User: Which surface of the universal stress protein from Alphaproteobacteria does this 93-residue minibinder cover?

Target: MYKHILIPVALDHETLIDRKLENARHLLGDGGKITLMTVLENIPGFVSEFVTMKIDNHLTGKIEAKLREAAGGDDAISCAVVTGKPGVQIAQYAEEKGIDLIIVGSHHPSAQDYFLGSTAARVVRRAGCSVFVVRD

Starting binder: DDAILAKLRDWVGGGGDSELEQLRKLLDAIRALLSMLSLKKKFDAEDLKNDKSLSKKERRDYRNSIKVIEKAYPVYKRIFRRVLAAERAAAAQ

Predicted starting complex, target first:
């Protein structure tokens, strides 16, 4: 049984969060914790001037609210928002926080999902802990 | 909107990188932009459904987000295919 499970959530195209949480609850040991995490990608600084000046502040709050909503009041679930490249940040967070399981989804390649996909492959390559890949 | 894409191309073109490295940088930047705007669009659409108190500026920003996404997404797909083709050619050597 696992003590601390990390579930990365890509809110703009997430379709498997309930299944990932179900798997996590089955694998979680007594007194274990689940962290829902979204990685917010950095954009080049000059682009920020064109798109939004304060988007990260409002976006972080909205992301946290959505993650808390998915957590449904479960005290065993915490929420985190970090910035950077998804595969790098997921693996780094897992090492820093002593995560012993990462649950990621595997998406069927499509024009849109394909350009955003392969986070699972990068996590498997980088992580120092067990990785559970949920297939759709 | 066209100005954003042109500035991204200029930004990538500096520094003496190979063509493949420049394409990868451009792909990464456009992906990050699309990801951010898609999420912003999603939240703004939810706000419009649930709270019709959005300011004139916020509604304009929502419409602009859609236009930027529509313009950037085809460019992203074209560049992705070029990077994939270049990487396949390199692996065959």
């Amino acid at each position: 049984m696992y003590k601390h499970i990390l579930i990365p959530v890509a809110l703009d195209h997430e379709t498997l969060i309930d299944r990932k949480l179900e798997n996590a609850r089955h694998l979680l040991g007594d007194g274990g914790k689940i962290t829902l995490m979204t990685v917010l990608e950095n954009i080049p600084g000059f682009v920020s001037e064109f798109v939004t000046m304060k988007i990260d502040n409002h976006l972080t709050g909205k992301i946290e609210a959505k993650l808390r909503e998915a957590a449904g009041g479960d005290d065993a679930i915490s929420c985190a928002v970090v910035t950077g490249k998804p595969g790098v940040q997921i693996a780094q967070y897992a090492e820093e926080k002593g995560i012993d399981l990462i649950i990621v989804g595997s998406h069927h390649p499509s024009a849109q999902d394909y350009f955003l996909g392969s986070t699972a492959a990068r996590v498997v390559r980088r992580a120092g802990c067990s990785v559970f890949v949920v297939r759709d | 909107d066209d100005a954003i894409l042109a500035k991204l191309r200029d930004w990538v073109g500096g520094g003496g990188d190979s063509e493949l490295e420049q394409l990868r940088k451009l792909l990464d930047a456009i992906r990050a932009l699309l990801s951010m705007l898609s999420l912003k669009k999603k939240f703004d659409a939810e706000d419009l459904k649930n709270d019709k108190s959005l300011s004139k500026k916020e509604r304009r920003d929502y419409r602009n987000s859609i236009k930027v996404i529509e313009k950037a997404y085809p460019v992203y797909k074209r560049i992705f295919r070029r990077v994939l083709a270049a990487e396949r050619a390199a692996a065959a050597q």

Reply: Mainly through its second helix, it covers a hydrophobic stretch including target Ile43, Phe46, Val51 and Leu59, bordered by the charged Glu41, Lys62 and Lys66. All structures and outcomes here are computed, not measured. Each step is compared with the template, the best design so far.

User: What does Glu46Trp do in the binder's second helix?

Reply: Glu46 forms a salt bridge with target Lys66. The swap scores below the template. Tryptophan finds no stable partner and the binder shifts, suggesting that the charge pair helps position it.

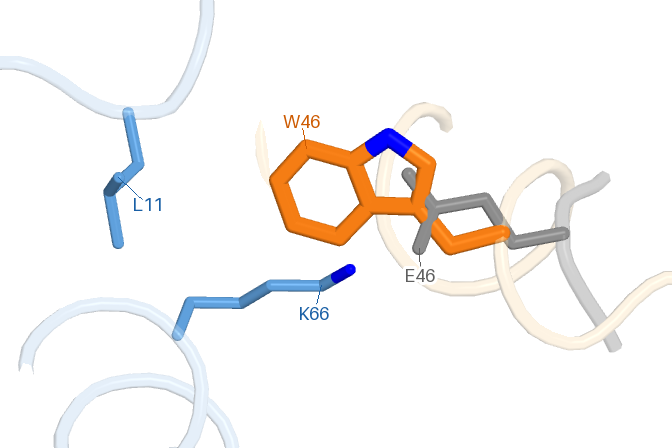
Glu46Trp near target Leu11 and Lys66, with the old side chain gray, the new one orange and target residues blue. The close-ups each come from a single predicted structure, whose polar contacts are dashed; the text follows the consensus of the predictions, so the two can differ.

User: And Met36Tyr, on the same helix?

Reply: Met36 lies against target Leu40, Ile43, Ile55 and Leu59. This variant scores above the template and replaces it. Tyrosine keeps Ile43 and Leu59, while a shifted pose brings binder Asp44 to target Asn57 and binder Tyr62 to target Ile55. A rigid ring may seat better on this hydrophobic patch.

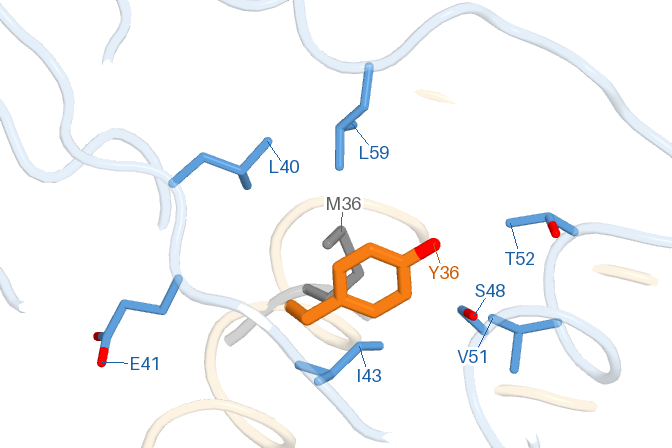
Met36Tyr among target Ile43, Val51 and Leu59.

User: What about Lys56Asp in the third helix?

Reply: Lys56 has no lasting contact with the target. The result is a tie, so the template stays. Aspartate makes none either, which probably explains why reversing the charge matters little.

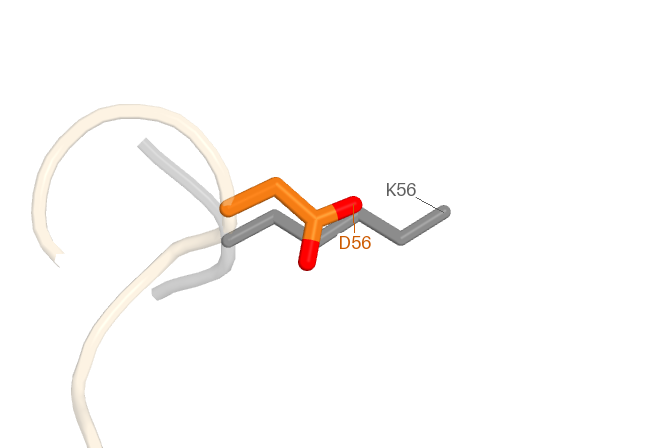
Lys56Asp, with no target residue nearby.

User: Suppose Lys7Phe, Val68Phe and Lys77Ala come together?

Reply: Lys7, in the first helix, touches target Phe46; in the third, Val68 touches target Val51 and Lys77 has no regular partner. The combination scores below the template. Phe7 adds target Phe50 and Phe68 keeps Val51, but the binder moves and its Ser35 loses a hydrogen bond to target Asp12. Added bulk may disturb the fit, though no single swap can be blamed.

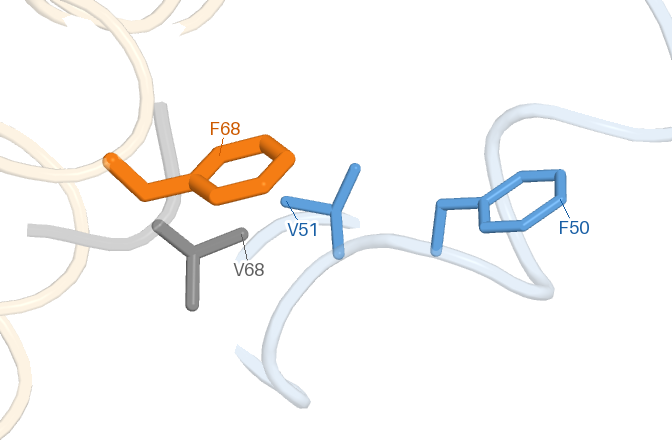
Val68Phe beside target Phe50 and Val51.

User: How does Tyr73Leu fare?

Reply: In this template, third-helix Tyr73 has no firm hold on the target. The swap scores level and is left out. Leucine is equally unengaged, so the ring seems dispensable.

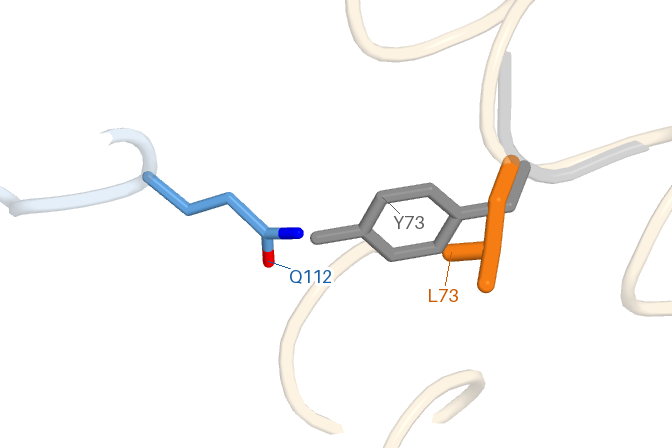
Tyr73Leu near target Gln112.

User: What happens with Tyr36Glu?

Reply: Tyr36 rests on target Ile43 and Leu59. Glutamate scores far below the template. No reliable binding arrangement is predicted, plausibly because burying a charge among hydrophobic side chains is costly.

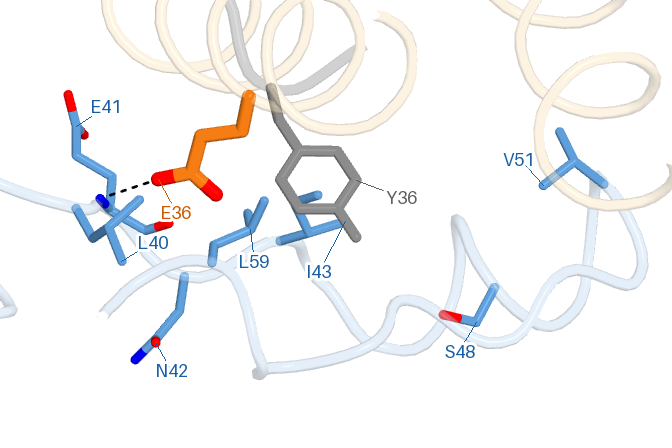
Tyr36Glu among target Glu41, Ile43 and Leu59.

User: And Ser38Thr, Ala72Met and Glu87Tyr in one step?

Reply: Second-helix Ser38 grazes target Asp12, while third-helix Ala72 and Glu87 lack consistent contacts. The trio scores above the template and is carried forward. Thr38 settles against target Asp12, Met72 reaches target Phe50 and Val51, and Tyr87 meets target Phe115. Wider hydrophobic coverage probably helps, but the individual contributions cannot be separated.

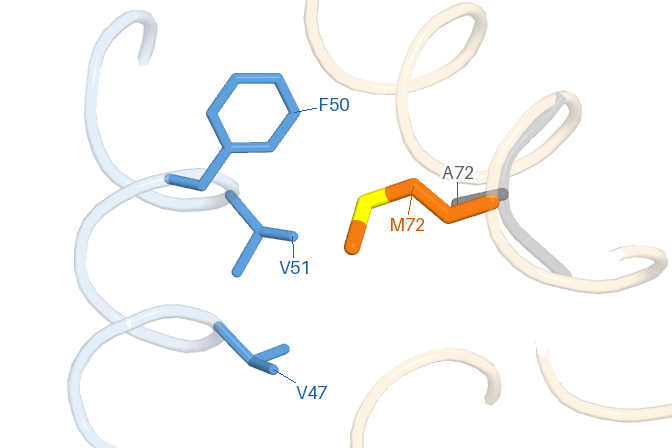
Ala72Met beside target Val47, Phe50 and Val51.

User: What does Leu37Ala do?

Reply: Leu37, in the second helix, only brushes target Val51. Alanine scores below the template. It falls short of the target, and binder Met72 also loses target Val51, so leucine may support the packing around it.

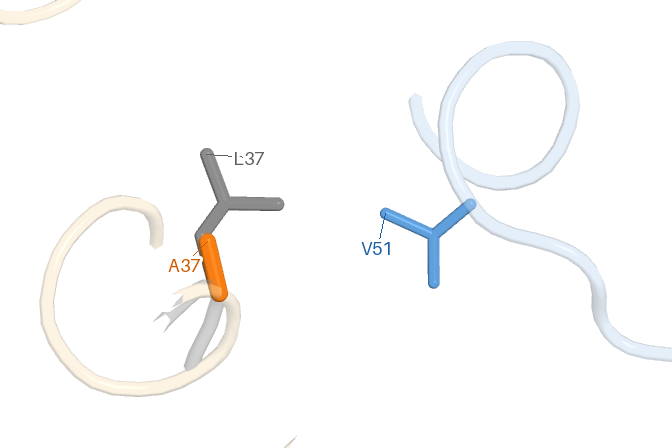
Leu37Ala near target Val51.

User: How about Leu33Ile, a helical turn away?

Reply: Leu33 contacts target Val47. Scoring above the template, this variant takes its place. Isoleucine keeps Val47 and adds target Ile43 and Pro44, while binder Lys40 and Ile69 gain target Val51. Branching closer to the backbone seems to suit this surface.

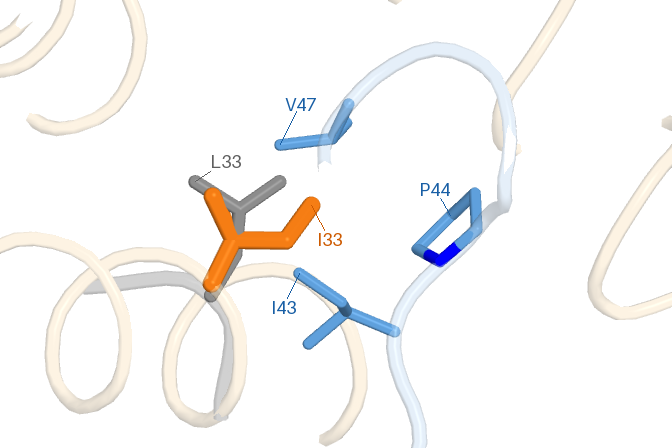
Leu33Ile against target Ile43, Pro44 and Val47.

User: What about Lys77Ala alone?

Reply: Lys77 now skims target Gln112. The swap scores about even, and the template stands. Alanine has no stable contact, so this lysine appears to add little. That hints that the earlier loss involving Lys77Ala comes from one or both phenylalanines, although the template differs.

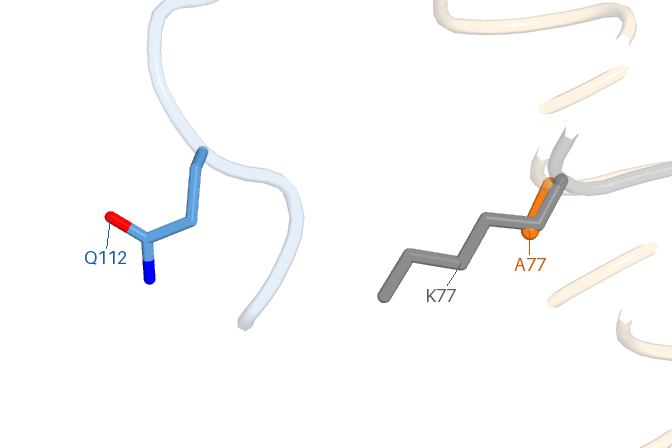
Lys77Ala near target Gln112.

User: What comes of Asp28Val, Leu39Trp and Asn64Gln?

Reply: In the second helix, Asp28 pairs with target Arg122 and Leu39 touches target Leu11 and Ile63; third-helix Asn64 meets target Lys54. The set ties with the template and is not kept. Val28 finds target Phe115, Trp39 lies on target Leu11 and Asp12, and Gln64 scarcely reaches Lys54. New packing may offset the lost salt bridges, which include binder Arg31 with target Glu41.

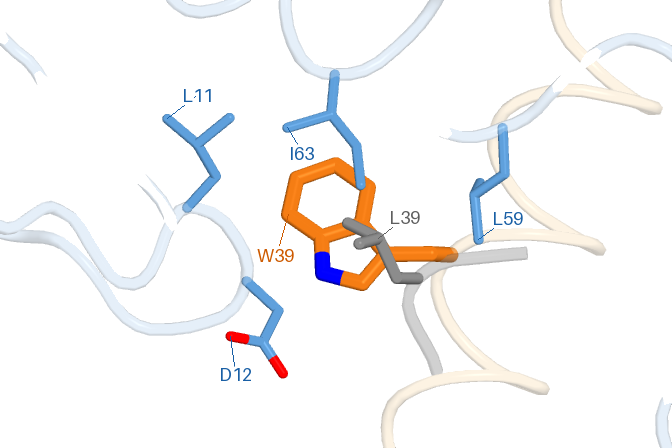
Leu39Trp among target Leu11, Asp12, Leu59 and Ile63.

User: And Asp28Leu by itself?

Reply: Again, Asp28 starts out paired with target Arg122. Leucine scores on a par with the template, so aspartate stays. It just reaches target Leu116, and the bridges to target Arg122 and Glu41 disappear, suggesting that neither is essential.

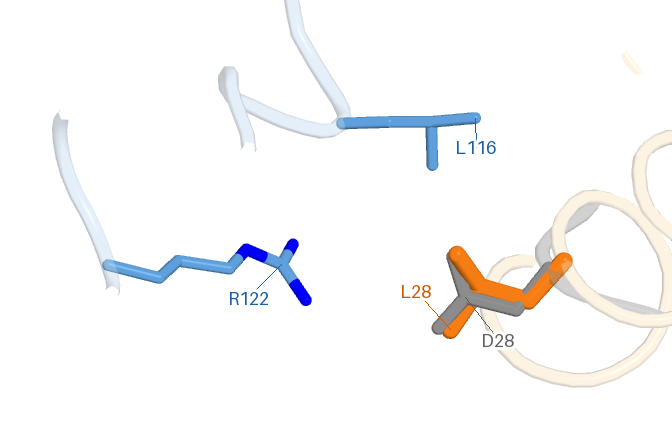
Asp28Leu near target Leu116 and Arg122.

User: How do Trp11Ala, Phe43Glu and Asp47Glu do together?

Reply: First-helix Trp11 covers target Asn42, Ile43 and Pro44. In the second helix, Phe43 lies against target Leu59, Lys62, Ile63 and Lys66, while Asp47 hydrogen-bonds to target Asn57 and pairs with Lys62. This step scores far below the template. Ala11 retains only Pro44, Glu43 gains a bridge to Lys66 but loses Ile63, and Glu47 loses Asn57. Removing two large hydrophobic side chains is a likely cause, though no swap is isolated.

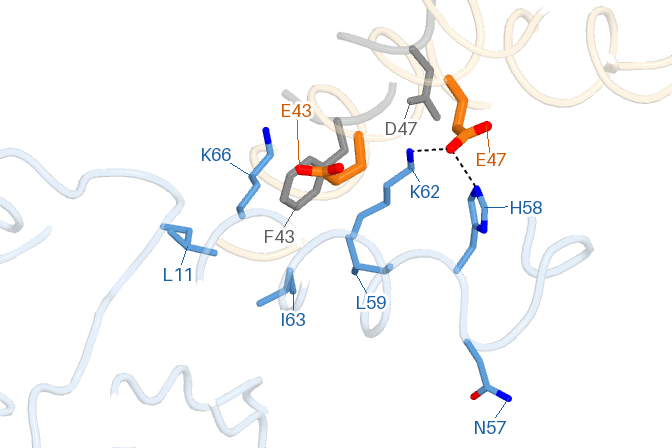
Phe43Glu and Asp47Glu near target Asn57, Leu59, Lys62, Ile63 and Lys66.

User: What does Tyr62His change?

Reply: Tyr62, in the third helix, leans on target Ile55. Histidine scores level and is not adopted. It touches the same residue, so a smaller ring apparently suffices.

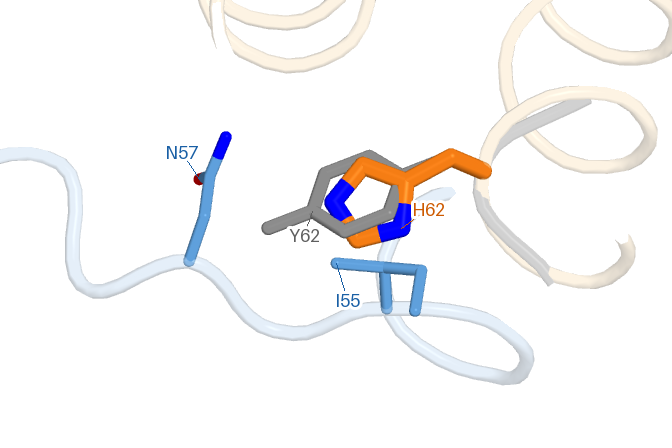
Tyr62His beside target Ile55 and Asn57.

User: And Phe80Glu, farther along that helix?

Reply: Phe80 sits against target Gln112. The two designs score alike, leaving the template unchanged. Glutamate holds no steady contact, so that packing is probably peripheral.

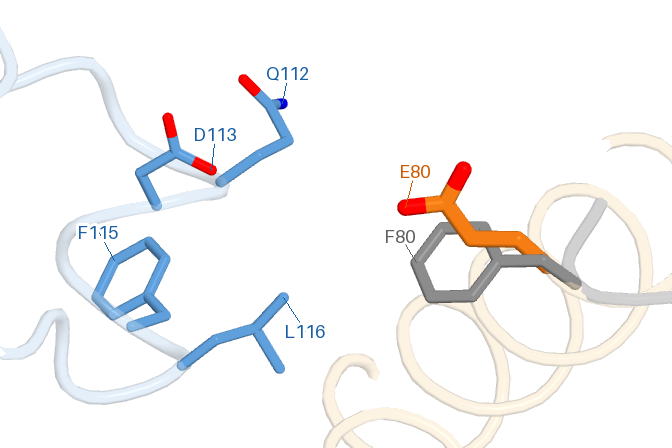
Phe80Glu near target Gln112, Asp113, Phe115 and Leu116.

User: How does Tyr36Phe compare?

Reply: Tyr36 now touches target Ile43, Val51 and Leu59. Phenylalanine matches the template, which keeps tyrosine. It preserves those contacts and adds target Ser48, implying that the ring matters more than the hydroxyl.

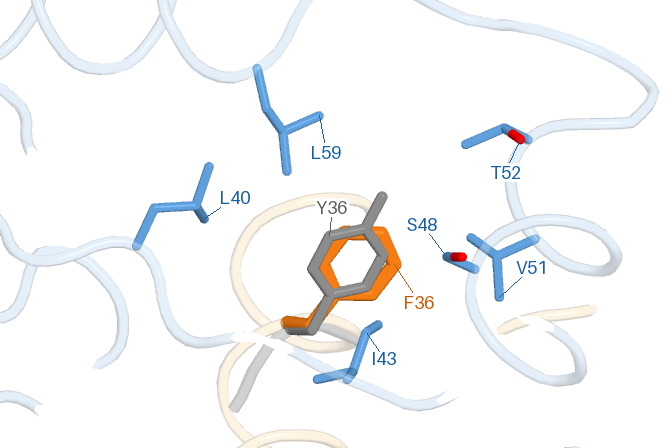
Tyr36Phe among target Ile43, Ser48, Val51 and Leu59.

User: What about Phe43Met?

Reply: Phe43 spans target Leu59, Lys62, Ile63 and Lys66. The swap scores about the same and is not carried forward. Methionine keeps all but Ile63, so a flexible hydrophobic chain seems able to stand in for this ring.

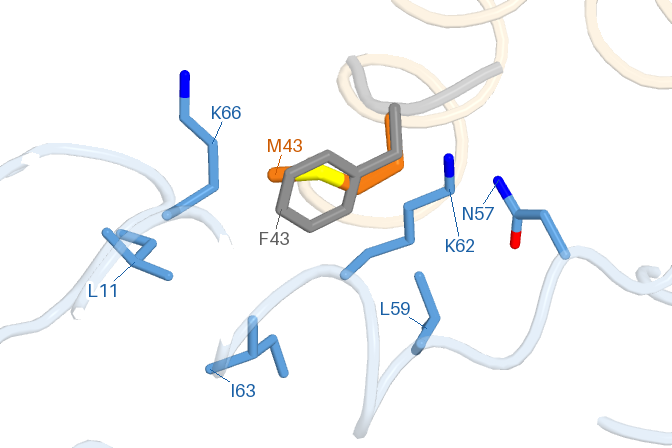
Phe43Met among target Leu59, Lys62, Ile63 and Lys66.

User: Which design ranks highest overall?

Reply: The one carrying Leu33Ile, Met36Tyr, Ser38Thr, Ala72Met and Glu87Tyr. It scores far above the start, and its interface is predicted with confidence.

Its sequence: DDAILAKLRDWVGGGGDSELEQLRKLLDAIRAILSYLTLKKKFDAEDLKNDKSLSKKERRDYRNSIKVIEKMYPVYKRIFRRVLAAYRAAAAQ

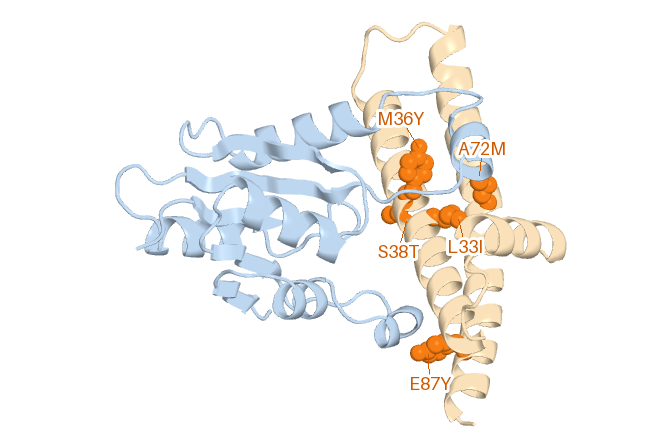
The whole final complex, with the target pale blue, the binder pale orange and side chains that differ from the start as orange spheres.

User: So what does this target want from a binder?

Reply: The predictions favor a hydrophobic second-helix face over target Ile43, Val47, Val51 and Leu59. On the binder, that means isoleucine at 33, tyrosine or phenylalanine at 36, leucine rather than alanine at 37, and phenylalanine or methionine at 43. Around that core, they favor binder Glu46 opposite target Lys66 and, as a group, binder Thr38, Met72 and Tyr87. Binder positions 28, 56, 62, 73, 77 and 80 tolerate the single swaps tried.

They disfavor glutamate at 36 and tryptophan at 46. They also argue against adding phenylalanines at 7 and 68 together, or giving up Trp11, Phe43 and Asp47 together for alanine and glutamates.